# Interface edits in a minibinder against a WbqC-like protein

The target is a WbqC-like protein from Bacteroidota.

Target sequence: MTSNGHFPICYFAPISYYYYLLQHPTCYLEMHEHFIKQTYRNRCQILSPNGIQNLSIPIKSVKSRKTYKATKIAYVENWQMMHWRSLEAAYRSSPYFEFYEDHFAPFFLEKKYEYLHELNLALNKLIIKLINIPVKVKLTTSFEKSPENSTDYREIMSPNKIPTNLDFKPYIQVFSDRHPFMSNLSILDLLFNQGPNSISYLKGIKEI

Starting binder sequence: MPRERFSERVLEAADALAEFFGFTPEELDELLDRVAARPDGLTPLQTLRELARVAQRIHEAAERQ

Modelled complex:
């Protein structure tokens, strides 16, 4: 019997995240955890002309509030334009950036979200739709330390937790003439380089 | 026989685009024919990008019918 899965709510989560979504009949997105710095909750990794680049959503600092659900996005700096220009520099020459551009551009050029979870949930929903991942997604209603009948991915979605058990077959990346293949980047690296083949790539990942 | 001119990666992408758009066999053949007719010298990424652009044009033309 296949268990469910519990997932953090991430900013353009890595490819492994979406591979794991495919493994479970129902995926619960965690609304009630504490916010954890230096993780994919507000950071993603893309392949720029100069190598791996972090895109980090700035977060408002509050003394008494540490929950993910209450985490607010800081707009003192124009992070939206900086992220969009970075995505263009990294991916405009890719096969599918132009193909998907109109779906993503509003999140950086038009919309402002107060809460981190609002932005991340909207982007995750869009990505699931564009890749056509056949998954049932629900939000948690309370925090469970040890969720019953569920595989727990909430602690491993950070850059320092390498999924050494997954075999990421190389695909052509925009700057492959300058850099070796970089595995498990943001799902955007897969989407913009593989397009409609992204679902087949995810299904083809093997555990070693 | 335009399939022989394309790498396995390009053919995989063409098949994925055909499934995504619901292409008939004739539309898939048109896609491959149009990309095969392009000038020499495209890199692998440029070829994949052209494939995506042409597939979108074929889809849009079919929707207008």
């Amino acid at each position: 019997m296949t268990s469910n899965g519990h997932f953090p709510i991430c900013y353009f989560a890595p490819i492994s995240y979406y591979y794991y979504l495919l493994q479970h009949p129902t995926c619960y997105l965690e609304m009630h955890e504490h916010f954890i710095k230096q993780t994919y909750r507000n950071r993603c990794q893309i392949l720029s002309p100069n190598g791996i680049q972090n895109l980090s959503i700035p977060i408002k600092s509050v003394k008494s509030r540490k929950t993910y659900k209450a985490t607010k996005i800081a707009y003192v700096e124009n992070w939206q334009m900086m992220h969009w220009r970075s995505l263009e520099a990294a991916y405009r020459s890719s096969p599918y950036f132009e193909f998907y551009e109109d779906h993503f551009a509003p999140f950086f050029l038009e919309k402002k979200y107060e809460y981190l979870h609002e932005l991340n949930l909207a982007l995750n929903k869009l990505i699931i739709k564009l890749i056509n991942i056949p998954v049932k997604v629900k939000l948690t209603t309370s925090f469970e330390k040890s969720p019953e009948n569920s595989t727990d991915y909430r602690e491993i979605m950070s850059p320092n937790k390498i999924p050494t058990n997954l075999d990421f077959k190389p695909y052509i990346q925009v700057f492959s003439d300058r850099h070796p293949f970089m595995s498990n980047l943001s799902i955007l690296d897969l989407l913009f380089n593989q397009g409609p083949n992204s679902i087949s790539y995810l299904k083809g990942i093997k555990e070693i | 026989m335009p399939r022989e001119r394309f790498s396995e990666r390009v053919l995989e992408a063409a098949d994925a685009l055909a499934e995504f758009f619901g292409f008939t066999p004739e539309e898939l053949d048109e896609l491959l024919d149009r990309v095969a007719a392009r000038p020499d010298g495209l890199t692998p990424l440029q070829t994949l990008r052209e494939l995506a652009r042409v597939a979108q044009r074929i889809h849009e033309a079919a929707e207008r019918q």

All structures and outcomes described here are computed predictions, plausible but not confirmed by measurement.

## Helix 3 and the target loop from R92 to F99

The first candidate carries A52->Y in helix 3 of the binder, and its predicted effect is strongly negative relative to the starting design. The original alanine rests against target Y96. With tyrosine in its place, the binder cannot be placed reliably on the target, so there are no new contacts to interpret. A reasonable inference is that the helix approaches the target closely here, leaving room for a methyl group but not a phenol ring. The starting design remains the reference, meaning the best design so far, on which the next candidate is built and against which it is judged.

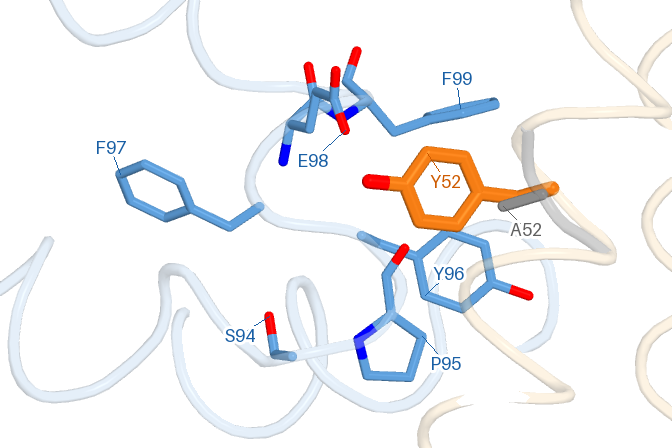
Binder edit A52->Y, overlaid on the earlier design's pose beside target S94 to F99, with the old side chain in gray, the new one in orange and target residues in blue. These views use one predicted model apiece and draw its polar contacts as dashes; some don't hold up in repeat predictions, and the text doesn't count them.

One turn back along the same helix, R49->K has a positive predicted effect. The arginine lies against target P95. Lysine preserves that contact while adding a hydrogen bond to the backbone of target R92 and a salt bridge with target E98. Since both side chains are positively charged, the gain probably comes from geometry: the compact ammonium group may fit between the backbone and the carboxylate more readily than the broad guanidinium group does. This candidate becomes the reference.

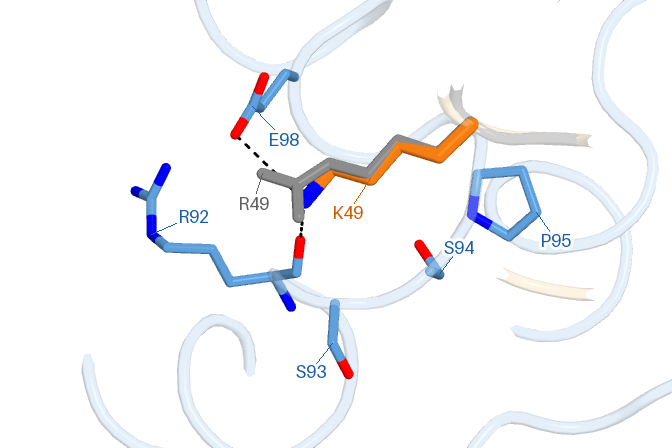
Binder edit R49->K, with target R92, S93, S94, P95 and E98.

For Q56->M, farther along helix 3, the predicted effect is neutral. Glutamine only grazes target F99, whereas methionine settles against it, as suits a flexible nonpolar chain beside an aromatic ring. Elsewhere, binder E12 loses its contact with target N197. The two changes may offset each other, or both may matter little. The reference keeps Q56.

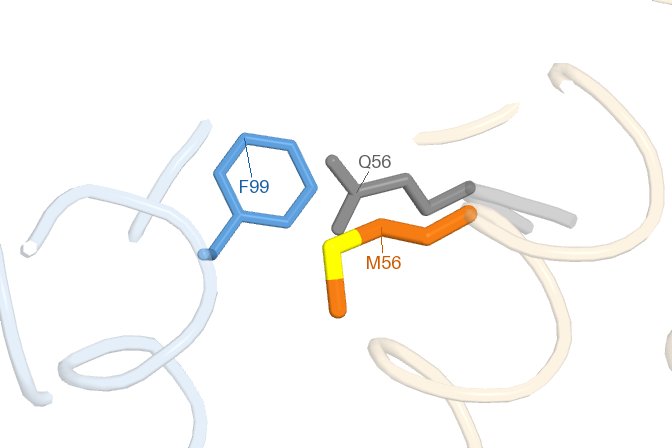
Binder edit Q56->M beside target F99.

## Helix 1 and the patch formed by target F99 and P196

The edit L17->M, in binder helix 1, gives a negative predicted effect. Leucine and methionine both contact target F99 and P196. The contact between binder E12 and target N197 disappears, but it also did so in the preceding, neutral candidate, so the contacts do not readily explain the result. Possibly the branched leucine fills this nonpolar patch more snugly than the more mobile methionine. L17 is retained.

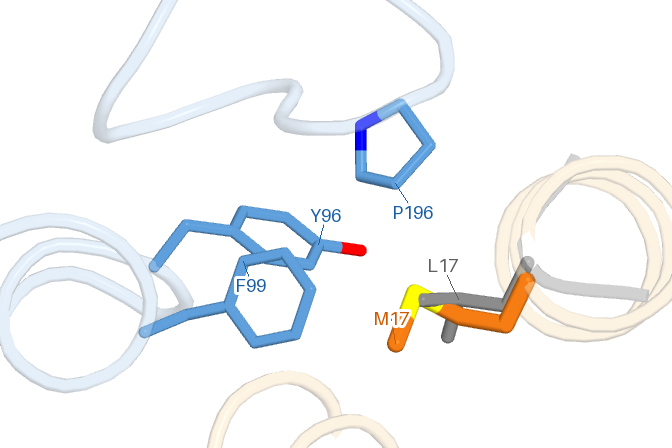
Binder edit L17->M among target Y96, F99 and P196.

A turn farther along helix 1, the candidate with F20->L is neutral in its predicted effect. Phenylalanine spans target F99 and P196, while leucine reaches only F99, and binder E12 and A16 both lose touch with target N197. That these losses carry no evident cost suggests that the phenyl ring is dispensable and that some contacts in this region contribute little. The reference is unchanged.

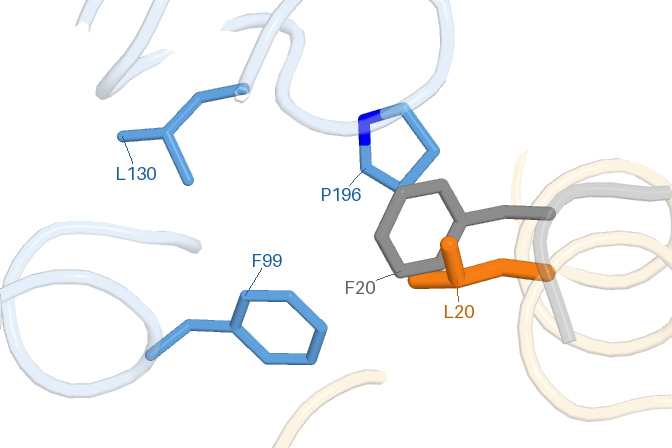
Binder edit F20->L, with target F99, L130 and P196.

At the same position, the predicted effect of F20->H is positive. Histidine lies against target F99 and P196 just as phenylalanine does, and no new hydrogen bond appears, so the contacts alone do not account for the gain. One interpretation is that imidazole keeps a flat face for both partners while being smaller and more tolerant of water, a combination that neither phenylalanine nor leucine offers. H20 joins K49 in the reference.

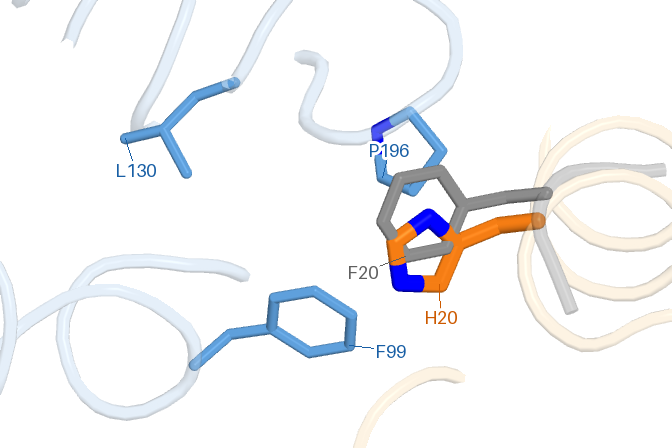
Binder edit F20->H, with target F99, L130 and P196.

## The binding face from target F99 to I172 and V174

The next candidate repeats Q56->M, now in the presence of H20, and the predicted effect is again neutral. Methionine once more turns a marginal approach to target F99 into a real packing contact. This time the accompanying loss is at the other end of helix 3, where binder L45 no longer reaches target V174. In neither background is closer contact with F99 enough to improve the design, and the edit is set aside.

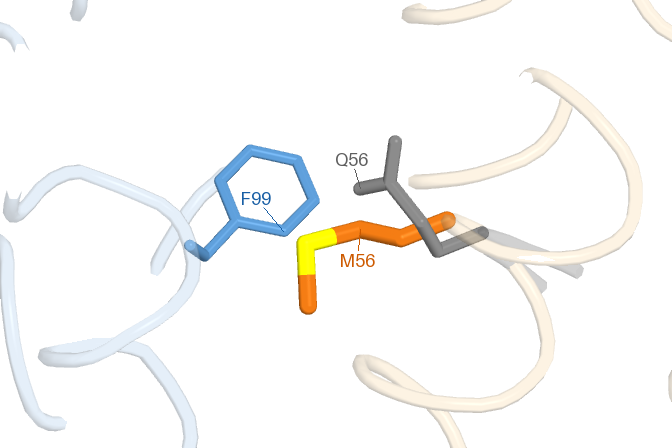
Binder edit Q56->M and the neighboring target residue F99.

Made together, E27->D, L45->Q and K49->R have a strongly negative predicted effect. Binder position 27, in helix 2, has no stable contact with the target as either acid. In helix 3, L45 touches target P95, I172 and V174, whereas glutamine retains only I172. Arginine at position 49 stays against P95 and forms a hydrogen bond to the backbone of target S93, but gives up lysine's bond to the R92 backbone and its salt bridge with E98. Binder H20 also parts from target F99.

A polar amide in a nonpolar site and the reversal of an earlier favorable edit are both plausible causes, although this candidate cannot apportion the loss among its edits. None of them is carried forward.

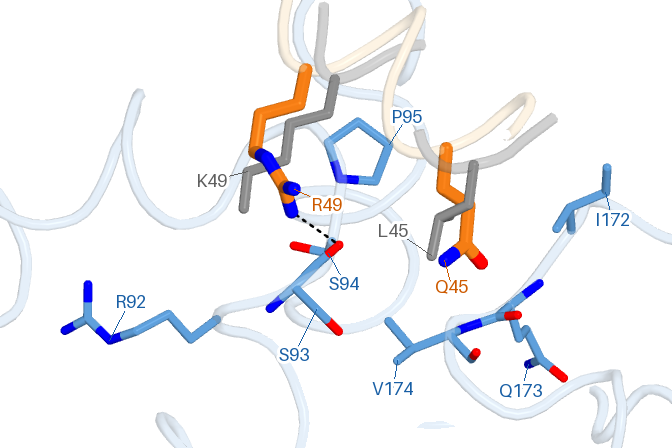
Binder edits L45->Q and K49->R, with target R92 to P95 and I172 to V174.

With L48->M in helix 3, the predicted effect is neutral. Both side chains rest against target P95, and the rest of the interface shows no change. The site appears to accept either of these similarly sized nonpolar residues, unlike binder position 17, where the same exchange is unfavorable. L48 stays in the reference.

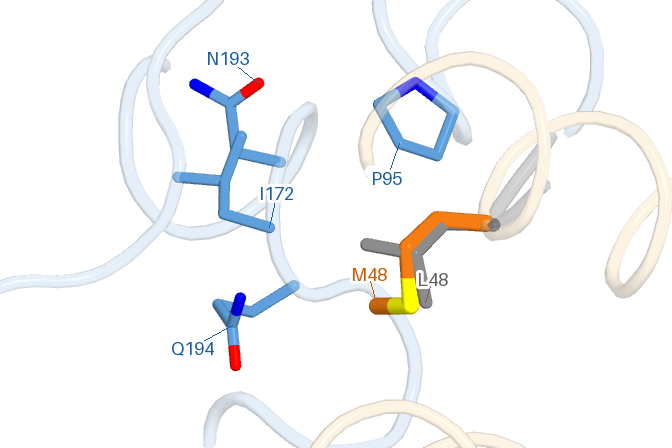
Binder edit L48->M near target P95, I172, N193 and Q194.

A candidate bearing A16->T in helix 1 shows a negative predicted effect. Threonine keeps alanine's contacts with target P196 and N197, while binder E12 loses N197, a change also seen in neutral candidates. The cause may instead lie in threonine's shape: branching at the beta carbon adds bulk near the backbone and suits a helix less well than alanine does. The edit is dropped.

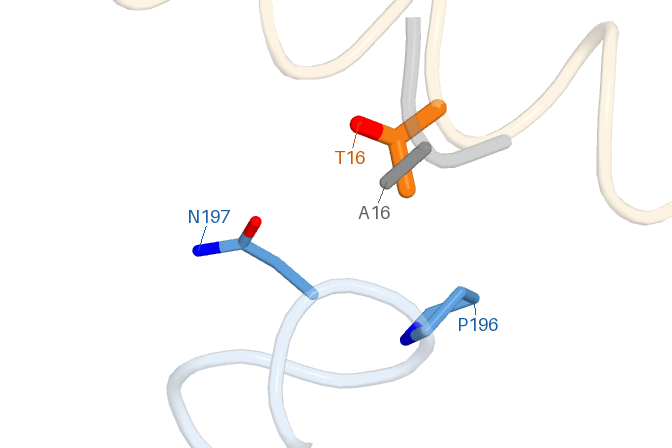
Binder edit A16->T opposite target P196 and N197.

For P44->I, near the start of helix 3, the predicted effect is negative and large. Proline makes only glancing contact with target I172, and the isoleucine variant yields no dependable arrangement of the complex. So light a contact is unlikely to explain the result by itself. Proline often favors the first turn of a helix, so replacing it may disturb the local backbone, or isoleucine may simply crowd the target. The reference keeps P44.

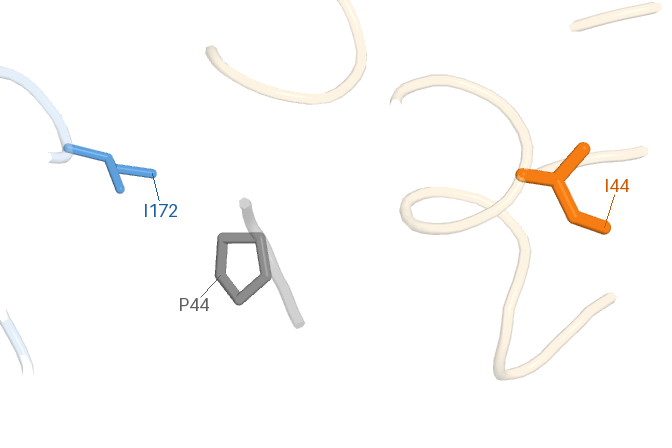
Binder edit P44->I, overlaid on the earlier design's pose beside target I172.

The combination of P2->A, E12->Q and L45->V produces a negative predicted effect. Binder position 2, in a loop, has no persistent target contact before or after, and glutamine at position 12 of helix 1 meets target N197 as glutamate does. The visible difference is at position 45, where leucine touches target P95, I172 and V174 but the shorter valine reaches only P95. This loss of nonpolar packing may contribute, yet the valine's effect cannot be separated from those of the other edits. The combination is not adopted.

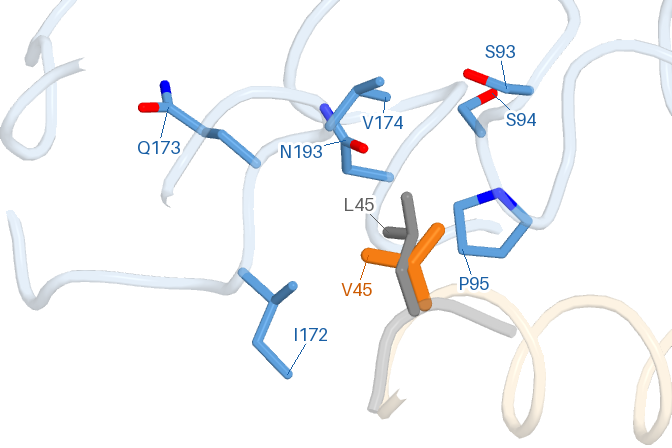
Binder edit L45->V, with surrounding target residues including P95, I172 and V174.

The combination of R9->Q, L45->V and Q56->M produces a positive predicted effect. Glutamine at position 9 of helix 1 lies against target I172, as arginine does, and M56 packs against target F99, which Q56 only skims. Here valine retains leucine's contacts with target P95, I172 and V174. In addition, binder P44 and L48 both come to rest against I172.

Smaller side chains at positions 9 and 45 may together let the binder sit closer to the target loop bearing I172. No single edit can take the credit, however: Q56->M is neutral alone, L45->V also occurs in an unfavorable combination, and R9->Q is not examined separately. All three pass into the new reference.

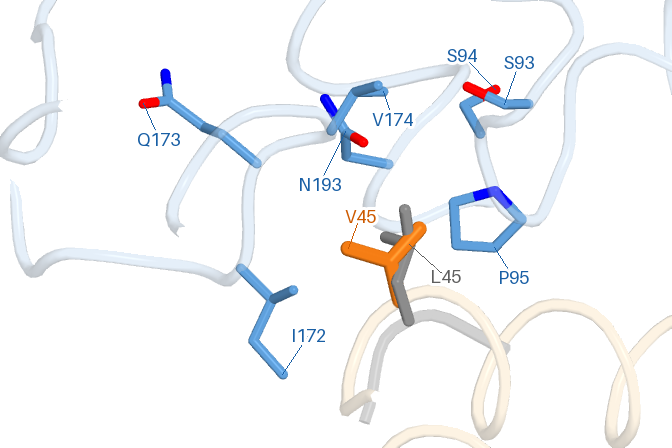
Binder edit L45->V, shown with target S93 to P95, I172 to V174 and N193.

## Helix 3 between target P95 and I172

On this reference, L48->F has a strongly negative predicted effect. Phenylalanine touches target P95 and I172, as leucine does, but binder Q9 loses its contact with I172. Because methionine is tolerated at position 48 in an earlier background, the likely difficulty is the width and rigidity of the ring, which may push I172 away from helix 1. Leucine is retained.

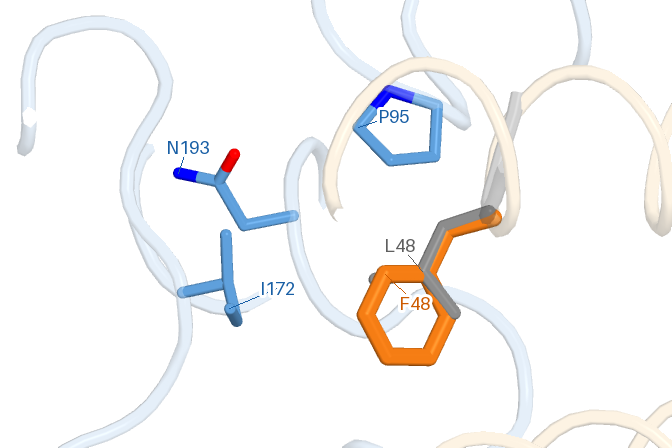
Binder edit L48->F, with target P95, I172 and N193.

One helical turn away, the predicted effect of V45->F is also strongly negative. The ring keeps valine's contacts with target P95, I172 and V174 and adds S94. Its neighbors on the binder fare less well: P44 separates from target I172, L48 separates from target P95, and K49 loses its hydrogen bond to the backbone of target R92. The phenylalanine seems to act as a wedge, enlarging its own contact surface at the expense of the surrounding helix. V45 remains in the reference.

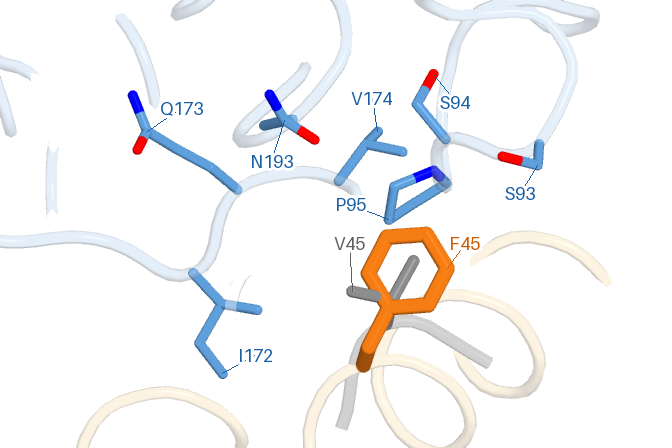
Binder edit V45->F amid target residues including S94, P95, I172 and V174.

## The N-terminal part of helix 1

The candidate carrying A13->N has a positive predicted effect. Alanine scarcely reaches target Y96, whereas asparagine forms hydrogen bonds with target Y96 and Q194. Nearby, binder Q9 gains contact with target Y171 and binder L17 with target Y96, although the salt bridge between binder K49 and target E98 is lost. The short amide, able both to donate and to accept hydrogen bonds, appears well matched to polar groups that a methyl group cannot satisfy, and the gains presumably outweigh the lost charge pair. N13 is carried into the reference.

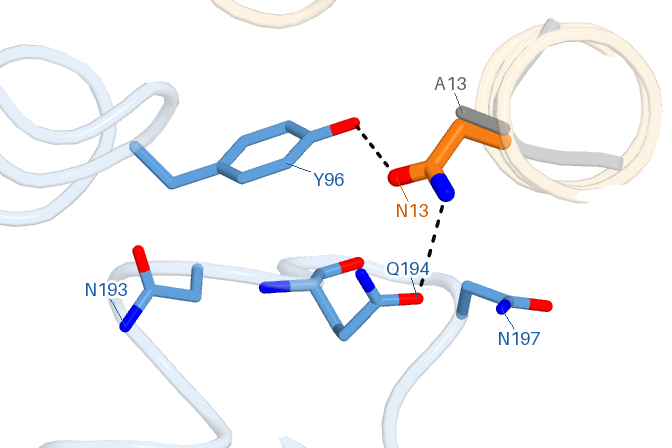
Binder edit A13->N, with target Y96, N193, Q194 and N197.

Reversing a charge on helix 1 with E8->R has a neutral predicted effect. Neither glutamate nor arginine makes a lasting contact with the target, which is consistent with a position outside the interface where charge matters little. The reference keeps E8.

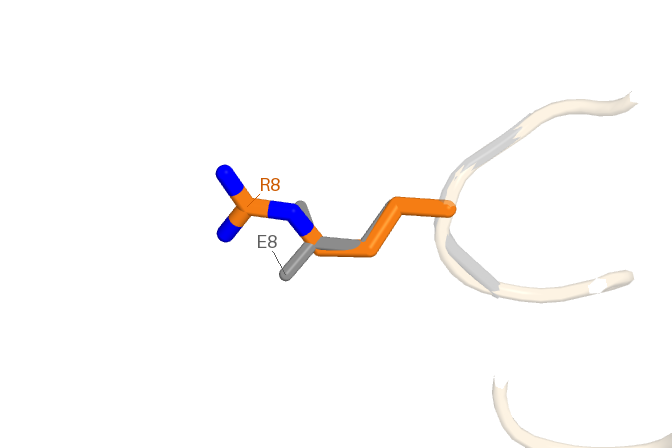
Binder edit E8->R, with no target residue near enough to be drawn.

## The complete interface

The best design overall is the candidate that introduces A13->N. It differs from the starting binder by R9->Q, A13->N, F20->H, L45->V, R49->K and Q56->M. The combined predicted effect is strongly positive, and the interface is modelled with confidence.

Final binder sequence: MPRERFSEQVLENADALAEHFGFTPEELDELLDRVAARPDGLTPVQTLKELARVAMRIHEAAERQ

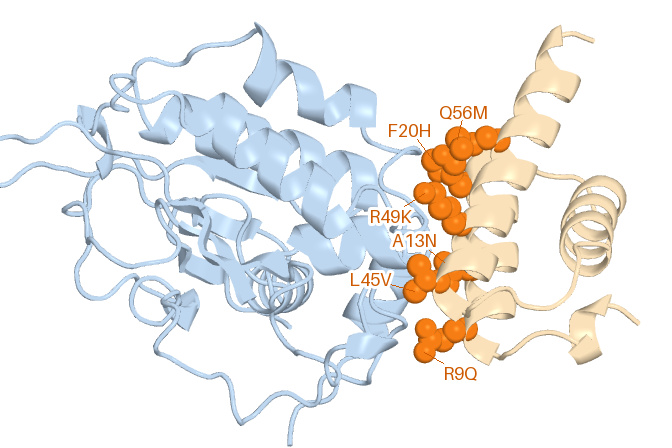
The whole final complex, with the target in pale blue, the binder in pale orange and the side chains that differ from the start as orange spheres.

The predictions favor a binder that lays helices 1 and 3 across the target's loops, with closely fitted packing and well-placed polar groups. On helix 1, a short amide at position 13 supplies hydrogen bonds to target Y96 and Q194. Binder Q9, supported only as part of a combination, lies against target Y171 and I172 and in the final model also bonds to the I172 backbone. Position 16 favors a small alanine against target P196 and N197, position 17 favors leucine among target Y96, F99 and P196, and position 20 favors histidine against F99 and P196. Binder F21 also contacts F99, but is not varied.

On helix 3, the predictions favor proline at position 44 and moderately sized nonpolar side chains at 45 and 48, facing the target surface formed by P95, I172 and V174. Valine at 45 is favored only in the company of Q9 and M56. Lysine is preferred to arginine at 49, where it reaches the backbone of target R92, and alanine suits position 52 against target Y96. The unedited binder R53 pairs with target E98, while M56 covers target F99 with no predicted benefit on its own.

The predictions weigh most heavily against aromatic bulk at binder positions 45, 48 and 52, isoleucine in place of P44, and the combination that includes glutamine at 45 and arginine at 49. Threonine at 16 and methionine at 17 are also disfavored. Stronger predicted binding to this target tends to come from side chains that fit their own site while leaving their neighbors room to pack.